The target was an acyl carrier protein from Mycoplasmatota. Its site was a mostly helical, acidic surface with exposed hydrophobic side chains and a short loop.

Target sequence: MEANKLQEIIEKIQNFTKSKVTMDSAFEDLKIDSLSLAEIVFDLEDKYGVTVADEDLMKIKKVKDIEEVFDKTLGK

Starting antibody Fv: VH: QVQLVQSGAEVKKPGASVKVSCKASGYIFIIYSMHWVRQAPGQGLEWMGRISPGRGDTKYAPRLQDRVTMTRDTSTSTVYMELSSLRSEDTAVYYCARSRRNNIAYWGQGTTVTVSS VL: DVVMTQSPLSLPVTLGQPASISCKSSQSLVNKYGSNALNWFQQRPGQSPRRLIYWASNLDSGVPDRFSGSGSGTDFTLKISRVEAEDVGVYYCMQGLQEPLTFGQGTRLEIK

Computed backbone of the complex, before any changes:
Amino acid sequence: MEANKLQEIIEKIQNFTKSKVTMDSAFEDLKIDSLSLAEIVFDLEDKYGVTVADEDLMKIKKVKDIEEVFDKTLGK
Amino acid sequence: QVQLVQSGAEVKKPGASVKVSCKASGYIFIIYSMHWVRQAPGQGLEWMGRISPGRGDTKYAPRLQDRVTMTRDTSTSTVYMELSSLRSEDTAVYYCARSRRNNIAYWGQGTTVTVSS
Amino acid sequence: DVVMTQSPLSLPVTLGQPASISCKSSQSLVNKYGSNALNWFQQRPGQSPRRLIYWASNLDSGVPDRFSGSGSGTDFTLKISRVEAEDVGVYYCMQGLQEPLTFGQGTRLEIK
């Protein structure tokens, strides 16, 4: 995933927490619940015009997992 | 596997109410919106509204806003649509359909509601 | 409300020949990110609708590759490269840009 897209993802997540967001941050540690996480992912889907597989969505635990899931989806 | 199973067919008299259920399985119920769309005999599709089951937020088509109520029960993963003050023109097949944002996919089997005058 | 207009409303086609369905919106369906909020559905006789295409051109899982979607802004097209008997039904476009969600009138595809 391109560096500007990674920065955009981090900035979106940063709006949901006061803790510093890094690629290794776990959403549980950022206190971002599953509903808020889904909204972040769905907003990125709208942006990129794609739909992430449901099984991949369920596996997201850390910020870097979003990058992995979108890399998989966009590389198709 | 995503499944949406709706309650059975209903026959109603004008002025009555109908409540249709839609039981969801195979996904995380609270993170997707559920829409209701109806189709009168021989006609096209009409969006009635949606519910976001996580918070219970609703949005209704303005034409139906006075008569439609959508609710959910998160413990049974079920969405309900209630239409009151039924008229003969409310005769239709009623569908629930899951969306990710406004991208509707996965439709229920439909529930026929007949309003006999 | 966004008005969705399909043409033709009736589309008789010979088996094995191509089919093309037009959908026009009363306003642009491009969202703030440049994506087109346009879906296509197929409804076979007696069945629930089935999504074929999302985001104007993405083929849904399990949909044959003889189906394709194209277009942007206000003008969209669904194409079937070679019509098969199972393609009989009514096809709808739907805009997902804003609520209320709105559908085209439908295009009835029949084998002649």

Numbering is sequential along each chain; binder residues are marked VH or VL, and unmarked residues belong to the target. All structures and binding outcomes here were computed, not measured.

At the start, VH CDR-H1 lay against L35, A38, F42 and M58, while VH CDR-H3 arginines paired with E45, D46 and D54. VL covered the helix end around K47 and the loop from G49 onward.

Step 1, VL Y33->D, was predicted to weaken binding greatly and was dropped. This CDR-L1 tyrosine had hydrogen-bonded to D43 and rested against D43, D46 and K47. The variant could not be placed reliably, but losing the ring and bringing a carboxylate toward two others plausibly both hurt.

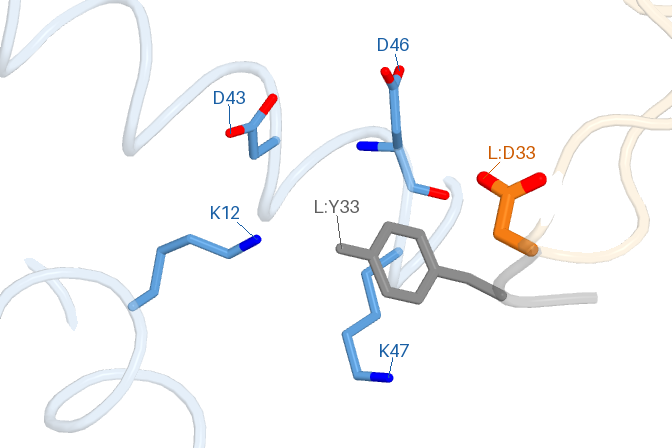
VL Y33->D near target K12, D43, D46 and K47, with the old side chain gray, the new one orange and target residues blue. Here and below, any dashes link polar atoms that lie close in one sampled model; the discussion ignores those that don't recur across predictions.

In step 2, VL L29->V gave higher predicted affinity and became the working design. Neither side chain at this CDR-L1 position consistently touched the target, so contacts did not explain the gain.

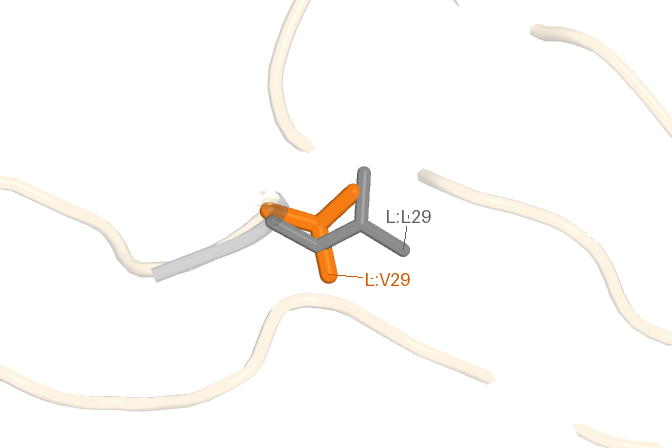
VL L29->V, with no target residue close enough to draw.

Step 3 combined VH I31->N / VL N31->S / VL Y54->R; predicted affinity was far lower, and none was kept. VH I31 had contacted A38, VL N31 had hydrogen-bonded to the D46 backbone, and framework residue VL Y54 had covered V50 and T51. Lost nonpolar packing may have mattered, but the new binding mode was uncertain and no swap was isolated.

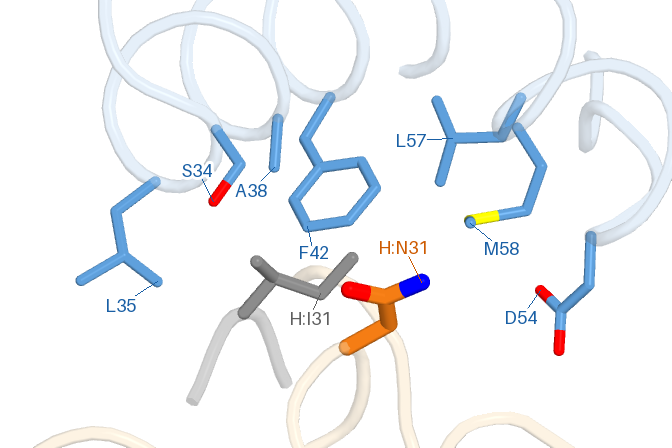
VH I31->N amid target residues including L35, A38, F42 and L57.

VH S99->G, in step 4, was predicted to strengthen binding and was carried forward. Neither residue made a lasting target contact. Glycine may have let CDR-H3 bend in a way that suited the flanking arginines.

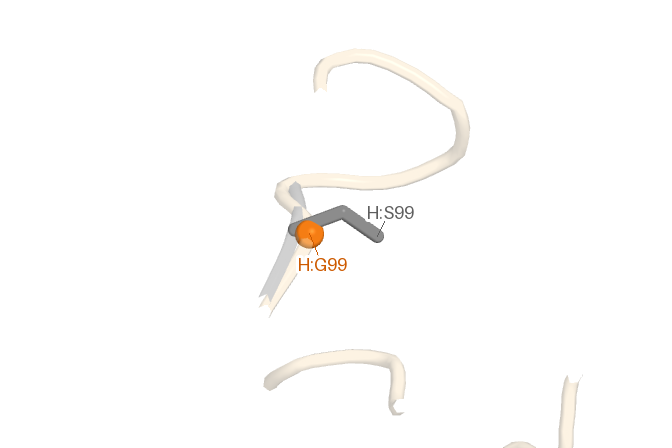
VH S99->G, with no target residue within drawing range.

Step 5 tried VL N31->R / VL W55->Q / VL N58->H, which sharply lowered predicted affinity and was discarded. The original residues had hydrogen-bonded to the backbone of D46, V50 and G49, respectively, and the CDR-L2 tryptophan had also lain against all three. No dependable complex emerged; together, the swaps probably disrupted a close fit to the target's backbone.

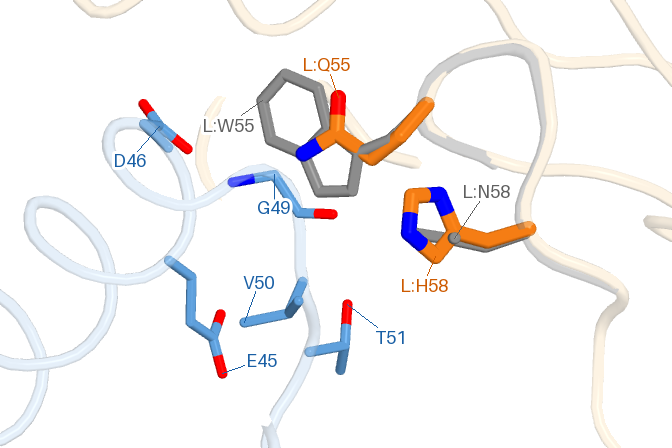
VL W55->Q / VL N58->H laid onto the earlier pose, near target D46, G49 and V50.

With VH R101->Y / VH N103->S / VL S35->D in step 6, predicted affinity was again far lower, and the working design stayed. VH R101 had formed salt bridges with E39, D43 and D46, VH N103 had grazed T51, and VL S35 had hydrogen-bonded to the backbone of D46, K47 and G49. The variant's placement was unresolved, but removing a positive charge and adding a negative one likely suited this acidic surface poorly.

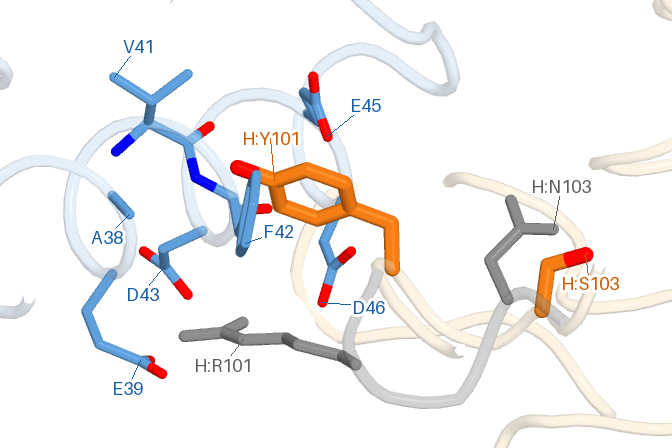
VH R101->Y / VH N103->S laid onto the earlier pose, near target E39, F42, D43 and D46.

Step 7, VH I30->P, left predicted affinity about the same and was not adopted. The isoleucine had only brushed S34 and L35, and proline brushed L35 alone, consistent with a peripheral CDR-H1 position. Elsewhere, VL S35 lost its hydrogen bond to G49.

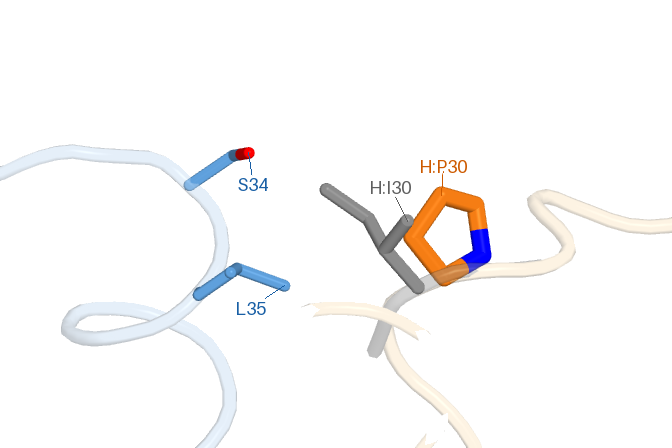
VH I30->P beside target S34 and L35.

Step 8 paired VH I28->L / VL S35->P; predicted affinity was higher, and both joined the working design. Leucine preserved the contact with M58, while proline replaced serine's hydrogen bonds with packing against K47 and G49. Proline may have stiffened CDR-L1, or leucine may have fitted the methionine better; their effects were not separated.

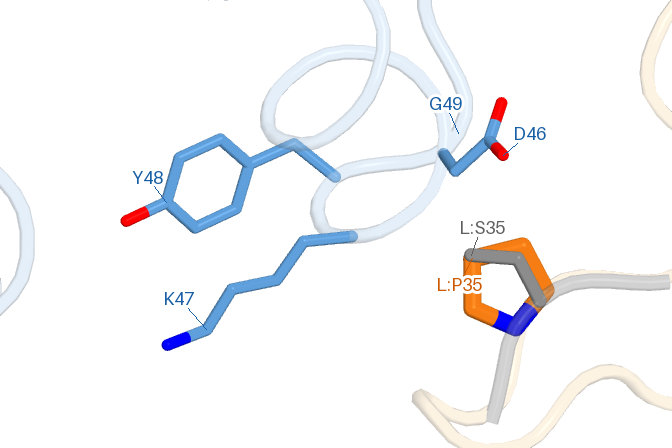
VL S35->P beside target D46, K47, Y48 and G49.

In step 9, VH R98->Y / VH R100->K / VL Y33->R was predicted to weaken binding substantially and was set aside. Both VH positions lost their salt bridges to D54, although the lysine still held E45 and the V52 backbone. VL R33 gave up the tyrosine's hydrogen bonds to K12 and D43 and put a positive charge near K47. VL N31 also lost its backbone bond, and new packing elsewhere apparently did not compensate.

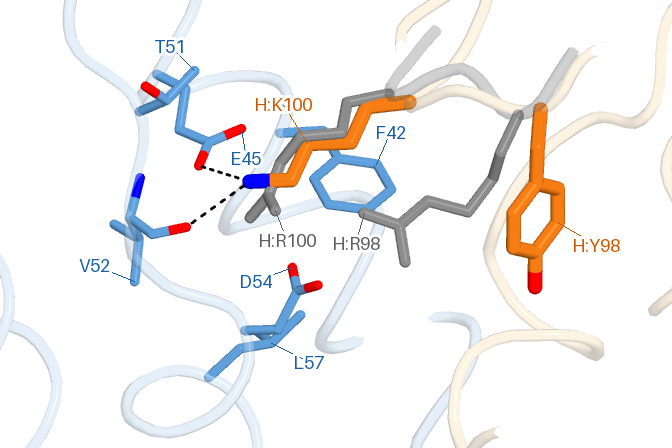
VH R98->Y / VH R100->K near target F42, E45, V52 and D54.

Step 10, VH R55->S, made little difference to predicted affinity and was not retained. The CDR-H2 arginine had leaned on L35, whereas serine made no persistent contact, suggesting that this packing contributed little.

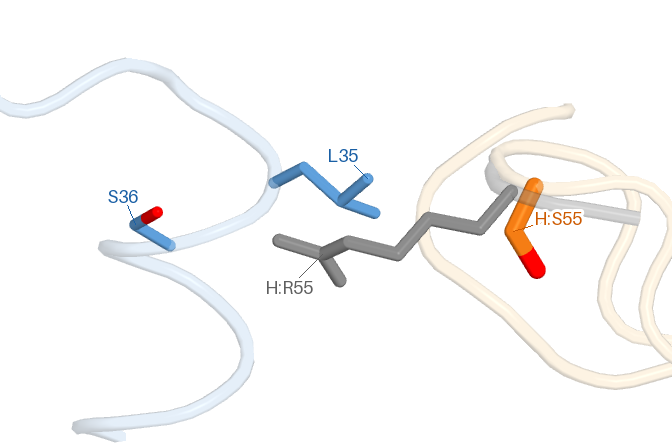
VH R55->S near target L35 and S36.

Step 11 introduced VH Y32->F / VH A105->D / VL G96->H, which was predicted to strengthen binding and became the working design. VH F32 lost the tyrosine's hydrogen bond to D54 but kept F42 and reached L57, plausibly suiting that hydrophobic patch. VH D105 brought a like charge near D54 where alanine had made no regular contact, and VL position 96 stayed off the target. No single swap could be credited.

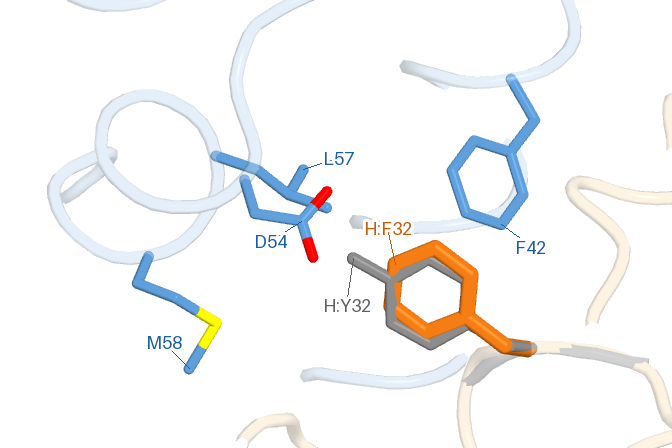
VH Y32->F among target F42, D54, L57 and M58.

After VH P53->A / VH R100->K / VH D105->A in step 12, predicted affinity was essentially unchanged, so the working design stood. Lysine lost the arginine's bridge to D54, while VH A105 removed the like charge near that residue. VH position 53 had no stable contact either way, and packing against L57 passed from VH F32 to VH I31.

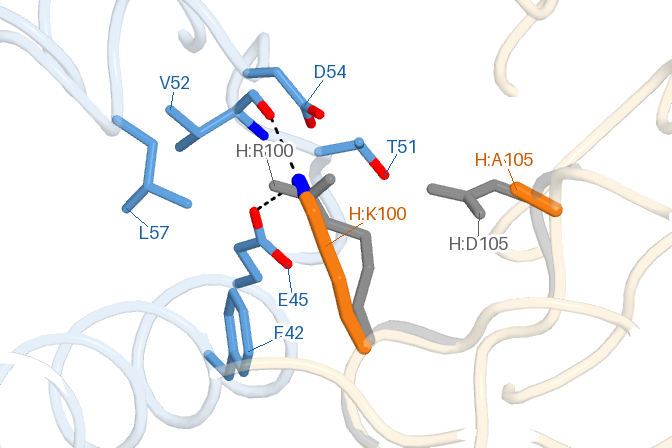
VH R100->K / VH D105->A near target F42, E45, V52 and D54.

Step 13, VH R98->N / VH R101->Q, gave much lower predicted affinity and was rejected. Asparagine lost the bridge to D54; glutamine still touched F42 but lost the bridges to E39, D43 and D46. Neutral amides seemed poor substitutes for these charges, even though VH R55 gained a bridge to E39.

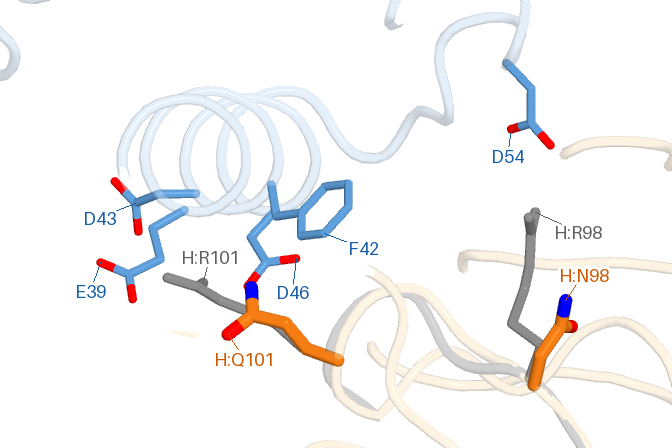
VH R98->N / VH R101->Q near target E39, F42, D43, D46 and D54.

VH R98->H / VL W55->D, in step 14, was predicted to weaken binding severely and was also left behind. The swaps removed an arginine paired with D54 and the indole covering D46, G49 and V50. The resulting pose was too uncertain to read, but histidine is mostly uncharged, and aspartate could have been repelled by D46.

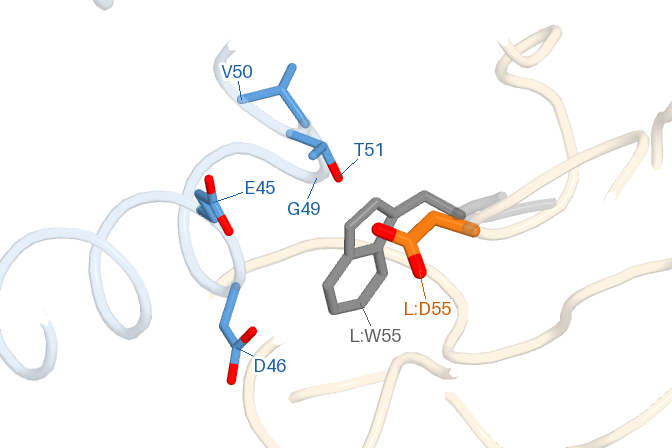
VL W55->D laid onto the earlier pose, near target E45, D46, G49 and V50.

Step 15 made VH R100->K alone, leaving predicted affinity about level and the working design unchanged. Lysine kept the contacts with F42, E45 and the V52 backbone but lost T51 and D54. VH I31 gained L57, and VH D105 no longer sat near D54. This tolerance suggested that the loss in step 9 arose from the other swaps or their combination with lysine.

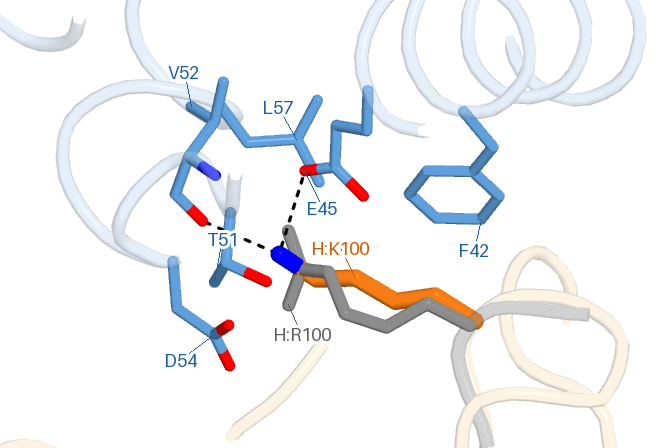
VH R100->K near target F42, E45, T51, V52 and D54.

The best design was the one from step 11, with far higher predicted affinity than the start and a confidently modelled interface. It carried VH I28->L / VH Y32->F / VH S99->G / VH A105->D / VL L29->V / VL S35->P / VL G96->H.

Final sequence: VH: QVQLVQSGAEVKKPGASVKVSCKASGYLFIIFSMHWVRQAPGQGLEWMGRISPGRGDTKYAPRLQDRVTMTRDTSTSTVYMELSSLRSEDTAVYYCARGRRNNIDYWGQGTTVTVSS VL: DVVMTQSPLSLPVTLGQPASISCKSSQSVVNKYGPNALNWFQQRPGQSPRRLIYWASNLDSGVPDRFSGSGSGTDFTLKISRVEAEDVGVYYCMQHLQEPLTFGQGTRLEIK

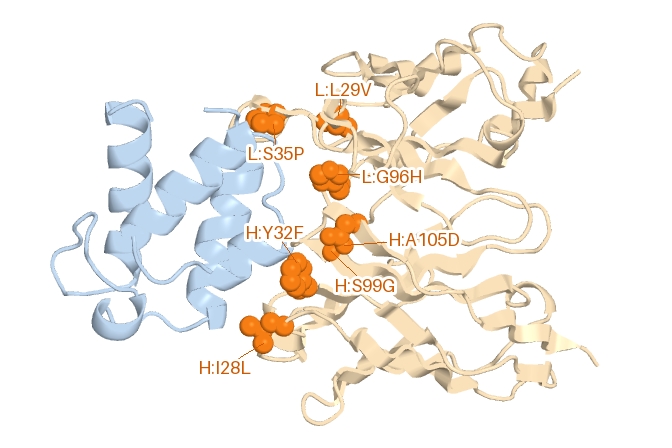
The whole final complex, with the target pale blue, the binder pale orange and side chains that differ from the start as orange spheres.

Overall, the predictions favored a positively charged CDR-H3 flanked by hydrophobic packing. That meant VH R98 facing D54, VH R101 facing E39, D43 and D46, and arginine or lysine at VH position 100 facing E45. Beside them, VH L28, VH I31 and VH F32 supplied nonpolar side chains for M58, A38, F42 and L57. On VL, the favored arrangement placed aromatic VL Y33, VL Y54 and VL W55, along with compact VL P35, over the helix end and loop, with VL N31 and VL N58 bonding to backbone. Away from the contacts, VL V29 and VH G99 each raised predicted affinity.

The predictions disfavored aspartate at VL position 33, as well as combinations that neutralized VH R98 or VH R101, replaced the VL aromatics, or put acids at VL positions 35 or 55. Among these losses, only VL Y33->D was tested alone, so the other individual requirements remained inferences.